The binder covered a mostly helical surface on a bacterial NIF system FeS cluster assembly NifU N-terminal domain-containing protein. The site took in the target's charged N-terminal loop and the helix after it, a small patch around a cysteine, and a later stretch with a phenylalanine among charged and polar residues.

Target sequence: MRDDDGLRDLYQEVIFDHNRKPRNFHAMDDASHRADGHNPLCGDQLTVYAKVSDGIVQDVSFVGHGCAISTASASLMTEAVRGQSVEQVEALFRNIHAMLTEAHPDCDLGKLEVLSGVREFPSRVKCATLAWHTLHNAITRAGDTAVTE

The starting design, an 89-residue minibinder: GYSKSEVANLIFYYTVLLLDQFEDGRDILYDAVLDVYAENGGRDVFSDDDFERAFFRFVELFERAHPGVDLRAAAAQFRADRAEFRRRQ

A model of the two together, with the target as the first chain:
């Protein structure tokens, strides 16, 4: 990478890294919760798996395909939520959504702040939030996304 | 206004899949931003119009470097997103 007069940014490197080498990128046969997420506008598709016990997200993974923003967001999400309570995960989701739509999160979002520039591109906001909506559906609805009997 | 590094980051977010596919993509992006920076007299404050000029400069330089790539649909979507963002402000 050549000298870029200060244009190279750590946020760019994190996004590339998580798109090229997504964390927790595998199916989970013994997941206690799962849901599918789909963004028809850009064609993003993913499945989020979670093992939730005693109110804690013990493990989380995802598979799928889509734009680099949705993949990096899912990867970063899995790192942020592993080991957190369901209540903490919901608070994180609210704050990520606020950062991407209103720019006024209630707390420091740490590494997730690398996605903050997406706010300027309304069509990309759905890419960045897809994984979070999918995890929320998996956890709170236990397959309540039109589950057939 | 935007600084030149903010403009580079914003275009990066929008084009990251393309930039991931071509090793020279970020270099082309930075060249486009620096071209507009120089055209503005080296002022580190980009208007919305300057930001759009930087994006379309990137498209021009990228298509020149990679003649098989057609970015017209991406450029139209970029313009639509910018108009929507400004309406929400």
């Amino acid at each position: 990478m050549r000298d870029d007069d200060g244009l190279r940014d750590l946020y760019q490197e994190v996004i590339f890294d998580h798109n090229r080498k997504p964390r927790n990128f595998h199916a989970m046969d013994d997941a206690s919760h799962r849901a599918d997420g789909h963004n028809p506008l850009c064609g993003d598709q993913l499945t989020v798996y979670a093992k939730v016990s005693d109110g804690i997200v013990q493990d989380v993974s995802f598979v799928g395909h889509g734009c680099a923003i949705s993949t990096a967001s899912a990867s970063l999400m899995t790192e942020a939520v592993r080991g957190q309570s369901v209540e903490q995960v919901e608070a994180l989701f609210r704050n990520i959504h606020a950062m991407l739509t209103e720019a006024h999160p209630d707390c420091d979002l740490g590494k997730l702040e690398v996605l903050s520039g997406v706010r300027e591109f309304p069509s990309r906001v759905k890419c960045a939030t897809l994984a979070w909506h999918t995890l929320h559906n998996a956890i709170t609805r236990a397959g309540d996304t039109a589950v057939t009997e | 206004g935007y600084s030149k590094s903010e403009v580079a980051n914003l275009i990066f977010y929008y084009t990251v899949l393309l930039l991931d596919q071509f090793e020279d993509g970020r270099d082309i992006l930075y060249d486009a931003v620096l071209d507009v920076y120089a055209e503005n007299g080296g002022r580190d404050v980009f208007s919305d119009d300057d930001f759009e000029r930087a994006f379309f400069r990137f498209v021009e330089l990228f298509e020149r470097a990679h003649p098989g790539v057609d970015l017209r649909a991406a450029a139209a979507q970029f313009r639509a997103d910018r108009a929507e963002f400004r309406r929400r402000q």

All structures and binding effects here came from computation, with nothing measured in the lab. Each mutant was made from the template, meaning the best design so far, and compared with it.

## Mutant 1: L17->D

L17->D, in the binder's first helix, was computed to be strongly favorable. The leucine had only grazed target A68. The aspartate sat against target C67 and A68, hydrogen-bonded to the A68 backbone and formed a salt bridge with target R124. A backbone amide and a nearby positive charge both suit a carboxylate, which probably explained the gain. This mutant became the template.

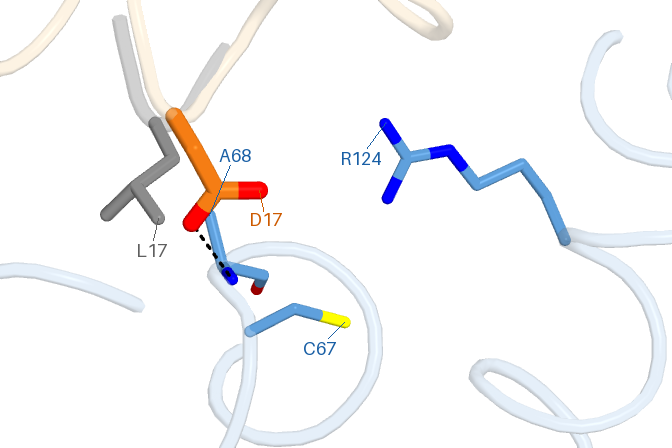
L17->D beside target C67, A68 and R124, with the old side chain in gray, the new one in orange and target residues in blue. Dashes in these pictures mark polar contacts in a single prediction; the text counts only contacts that most of the models share.

## Mutant 2: Y14->F

Also in the first helix, Y14->F was computed to be favorable. Both rings lay against target F121, and the binder backbone here kept its hydrogen bond to target R124, although packing against that arginine was lost. The tyrosine hydroxyl had made no hydrogen bond to the target, so removing it may have spared the cost of burying an unpaired polar group. The mutation was carried forward.

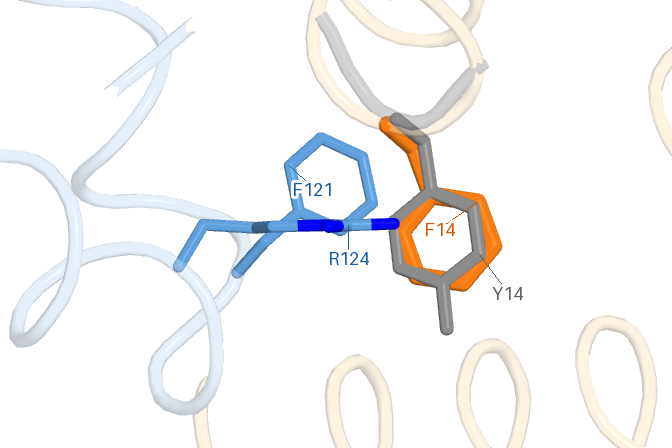
Y14->F with target F121 and R124.

## Mutant 3: Y30->F

The computed effect of Y30->F, in the second helix, was neutral. Phenylalanine kept the contacts with target D4 and L7 and added one with R8, but could not hydrogen-bond to target Q12. That bond seemed dispensable, or was offset by a new salt bridge from binder D27 to target R8. The template kept Y30.

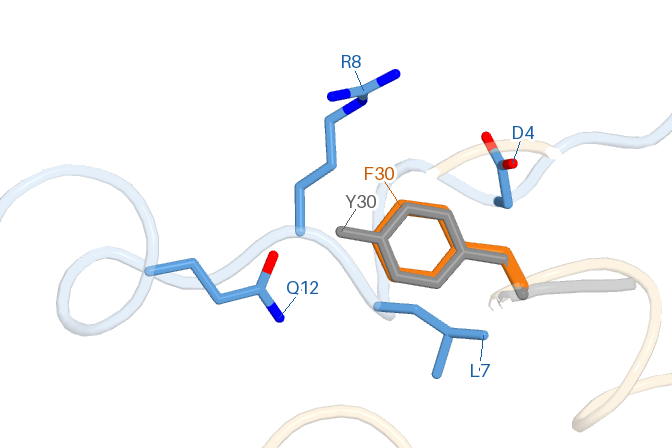
Y30->F among target D4, L7, R8 and Q12.

## Mutant 4: R26->Y

R26->Y made no appreciable computed difference and was not kept. This second-helix arginine had paired with target E13 but also sat near the like charge of target R8. Tyrosine gave up both the attraction and the repulsion, while still hydrogen-bonding to target Q12 and touching F16. The two electrostatic changes may have cancelled.

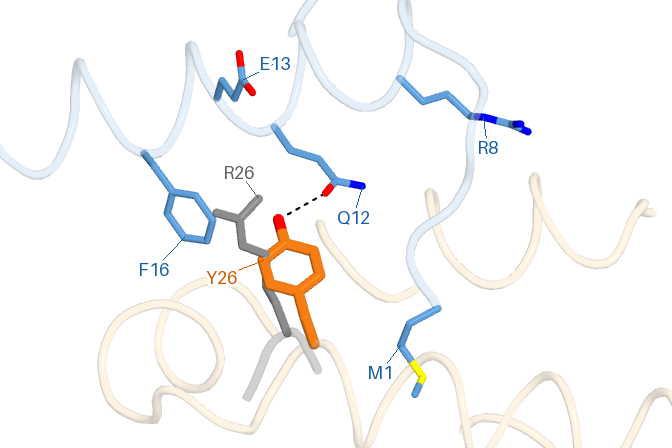
R26->Y with target R8, Q12, E13 and F16.

## Mutant 5: D81->H

In the fourth helix, D81->H was computed to be strongly unfavorable. The aspartate had rested against target F121, P122 and S123, hydrogen-bonding to both the backbone and the side chain of that serine. Histidine kept the side-chain bond but lost the backbone bond and the P122 contact, suggesting that its ring could not reproduce the carboxylate's geometry. D81 stayed.

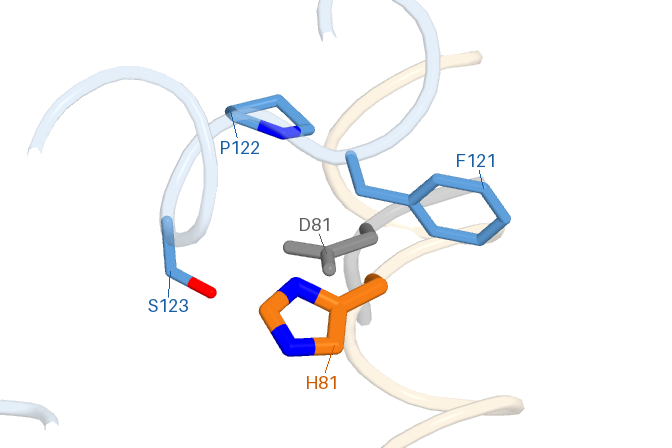
D81->H beside target F121, P122 and S123.

## Mutant 6: D20->W

D20->W, in the first helix, was computed to be neutral, leaving the template unchanged. A hydrogen bond to target N19 and a salt bridge with target R20 gave way to packing against both residues and F16. The broad indole surface plausibly repaid the lost polar interactions and no more.

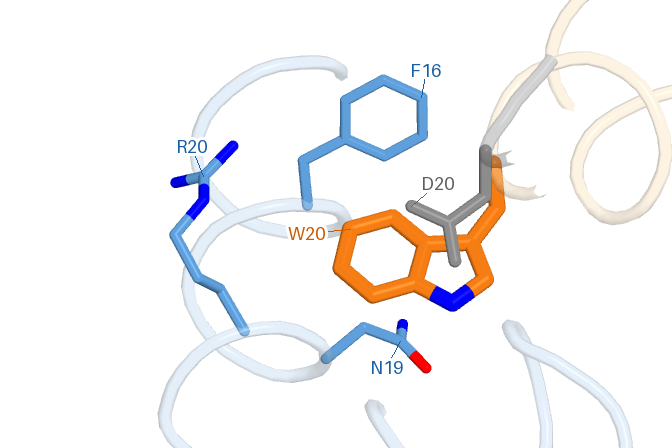
D20->W with target F16, N19 and R20.

## Mutant 7: F14->M

F14->M came out level with the template in the computation, so phenylalanine remained. Methionine preserved the contact with target F121 and the hydrogen bond from the binder backbone to target R124, and also leaned on that arginine. An aromatic ring was apparently unnecessary here, since a flexible nonpolar chain served equally well.

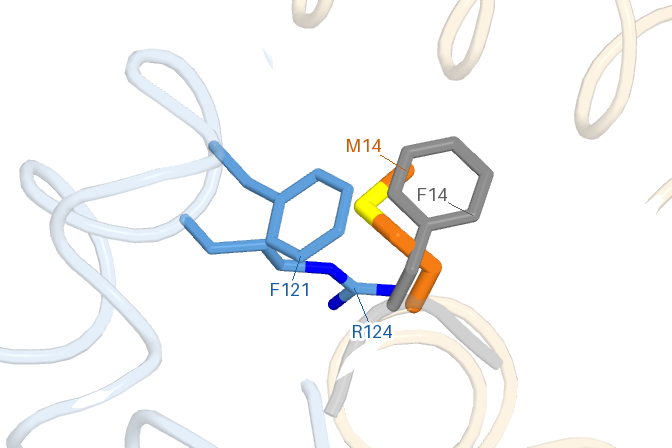
F14->M next to target F121 and R124.

## Mutant 8: D81->F

The computed effect of D81->F was strongly unfavorable, and it was discarded. Phenylalanine still touched target F121 and S123 but made neither hydrogen bond to the serine and no longer reached P122. A ring beside the target's own ring evidently did not compensate. Binder Y2 also lost its hold on target E120, which may have added to the cost.

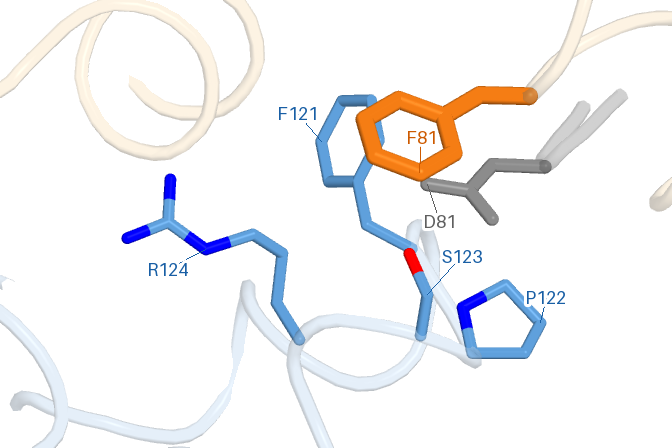
D81->F with target F121, P122, S123 and R124.

## Mutant 9: D81->V

D81->V was likewise computed to be strongly unfavorable and was dropped. Valine touched only target F121, leaving S123 without either bond from this position. Because a small side chain fared badly too, bulk alone was an unlikely explanation. All three replacements had lost the bond to the target's S123 backbone, the P122 contact and the negative charge.

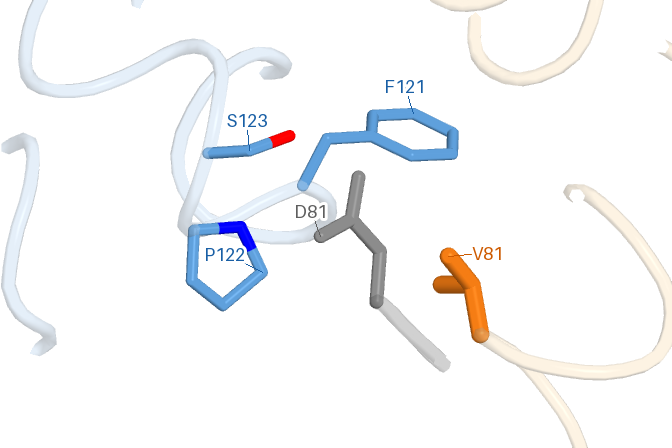
D81->V near target F121, P122 and S123.

## Mutant 10: Y30->L

Y30->L was computed to be neutral and was not adopted. Leucine stayed against target L7 and reached R2, giving up the D4 contact and the hydrogen bond to Q12. Tyrosine, phenylalanine and leucine all covered target L7, so that nonpolar contact may have been this position's main job.

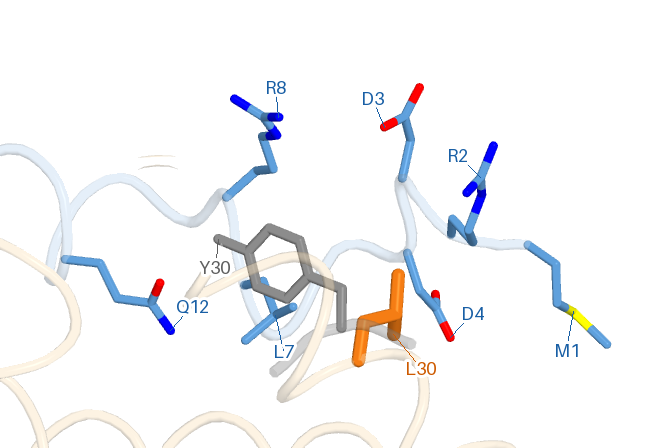
Y30->L among target R2, D4, L7, R8 and Q12.

## Mutant 11: D20->E

With D20->E, the computed result was essentially unchanged, and the template kept aspartate. Glutamate retained the hydrogen bond to target N19 and the salt bridge with R20, and its longer chain also lay against target F16 and R20. The contacts did not explain why this extra packing brought no benefit.

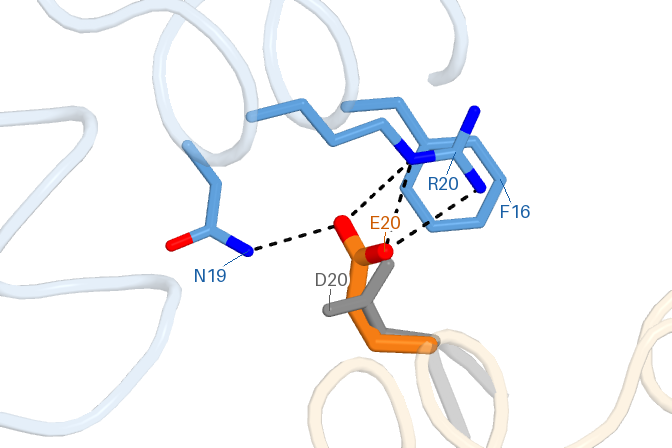
D20->E beside target F16, N19 and R20.

## Mutant 12: Y13->L

Y13->L, in the first helix, was computed to be favorable. Tyrosine had touched target V114, G117 and V118 and hydrogen-bonded to the V114 backbone. Leucine let go of V114, kept G117 and V118, and gained target I15. A compact aliphatic side chain probably fitted this nonpolar patch well enough to outweigh the lost bond. The mutation joined the template.

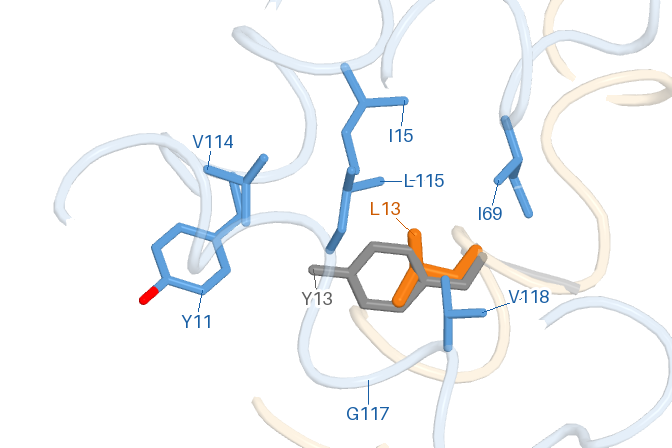
Y13->L among target I15, V114, G117 and V118.

## Mutant 13: R88->E

Near the binder's C-terminus, R88->E was computed to be neutral and was left out. The arginine had only brushed target P122, and glutamate made no lasting contact with the target. Reversing the charge probably mattered little so far out on the rim.

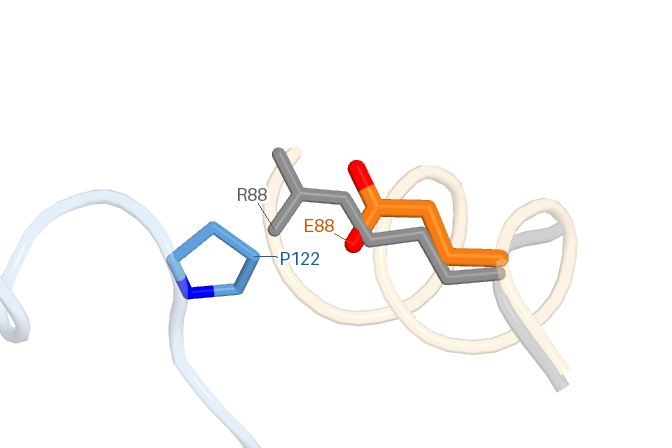
R88->E with target P122.

## Mutant 14: D31->V

D31->V, in the second helix, had a neutral computed effect, so D31 remained. The salt bridge with target R2 disappeared, and valine found no stable partner. Either that bridge contributed little, or its loss was offset by the one between binder D17 and target R124, which had lapsed in the template and reappeared here.

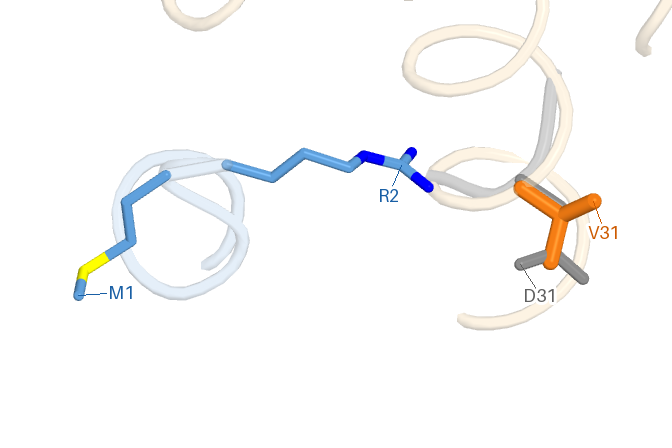
D31->V with target M1 and R2.

## Mutant 15: E84->F

E84->F was computed to be neither favorable nor unfavorable and was not retained. Both side chains rested on target P122 from the fourth helix. Aromatic rings often stack well on proline, but this one reached no additional target residue and apparently offered no advantage.

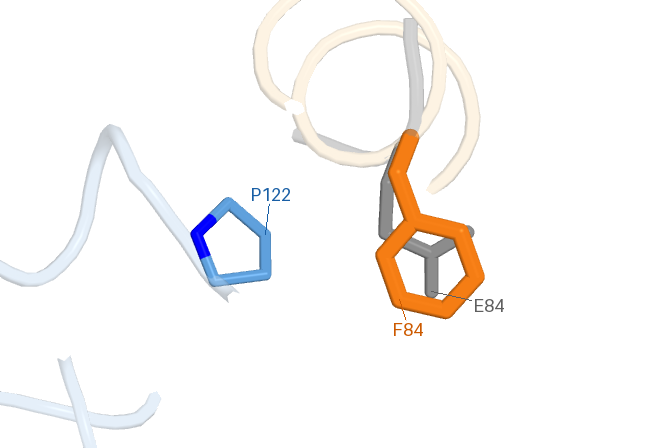
E84->F beside target P122.

## Mutant 16: D31->F

For D31->F the computed outcome was again neutral, and the template stood. Like valine, phenylalanine lost the salt bridge with target R2 and formed no persistent contact. No new bridge appeared elsewhere this time, which suggested that the pairing with R2 was worth little.

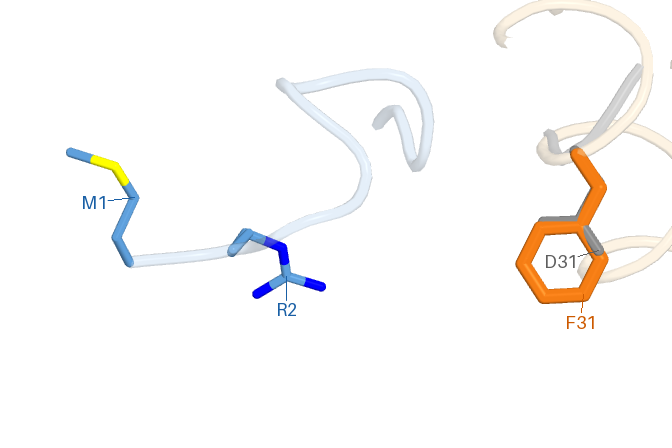
D31->F with target M1 and R2.

## What this target wants

The best design was mutant 12, which combined L17->D, Y14->F and Y13->L. It was computed to be far more favorable than the start, and its interface was predicted with confidence.

Final sequence: GYSKSEVANLIFLFTVDLLDQFEDGRDILYDAVLDVYAENGGRDVFSDDDFERAFFRFVELFERAHPGVDLRAAAAQFRADRAEFRRRQ

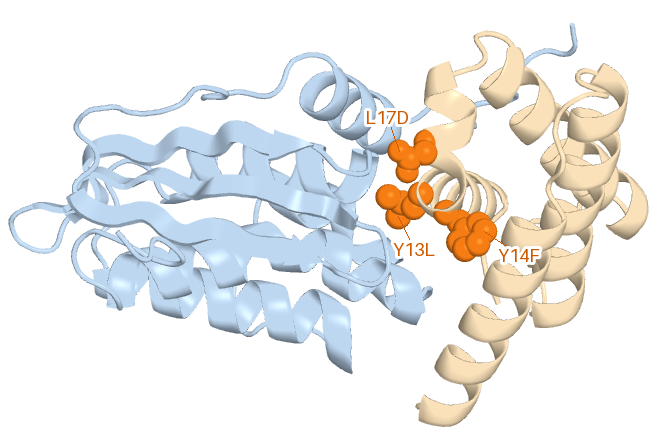
The whole final complex, with the target in pale blue, the binder in pale orange and the side chains that differ from the start as orange spheres.

The predictions favored two binder aspartates that hydrogen-bonded to the target's backbone: D17 at target A68, with an intermittent salt bridge to R124, and D81 at target S123. They also favored nonpolar side chains over tyrosine in the first helix, with leucine at binder position 13 against target I15, G117 and V118, and phenylalanine or methionine at 14 against target F121. Binder L10, F12 and V16 supplied further packing but were never varied.

Binder positions 20, 26, 30, 31, 84 and 88 tolerated the mutations tried without gaining from them, so added hydrophobic bulk there brought no predicted benefit. The choices to avoid were leucine at 17, tyrosine at 13 or 14, and trading the aspartate at 81 for a side chain unable to bond to the target's S123 backbone.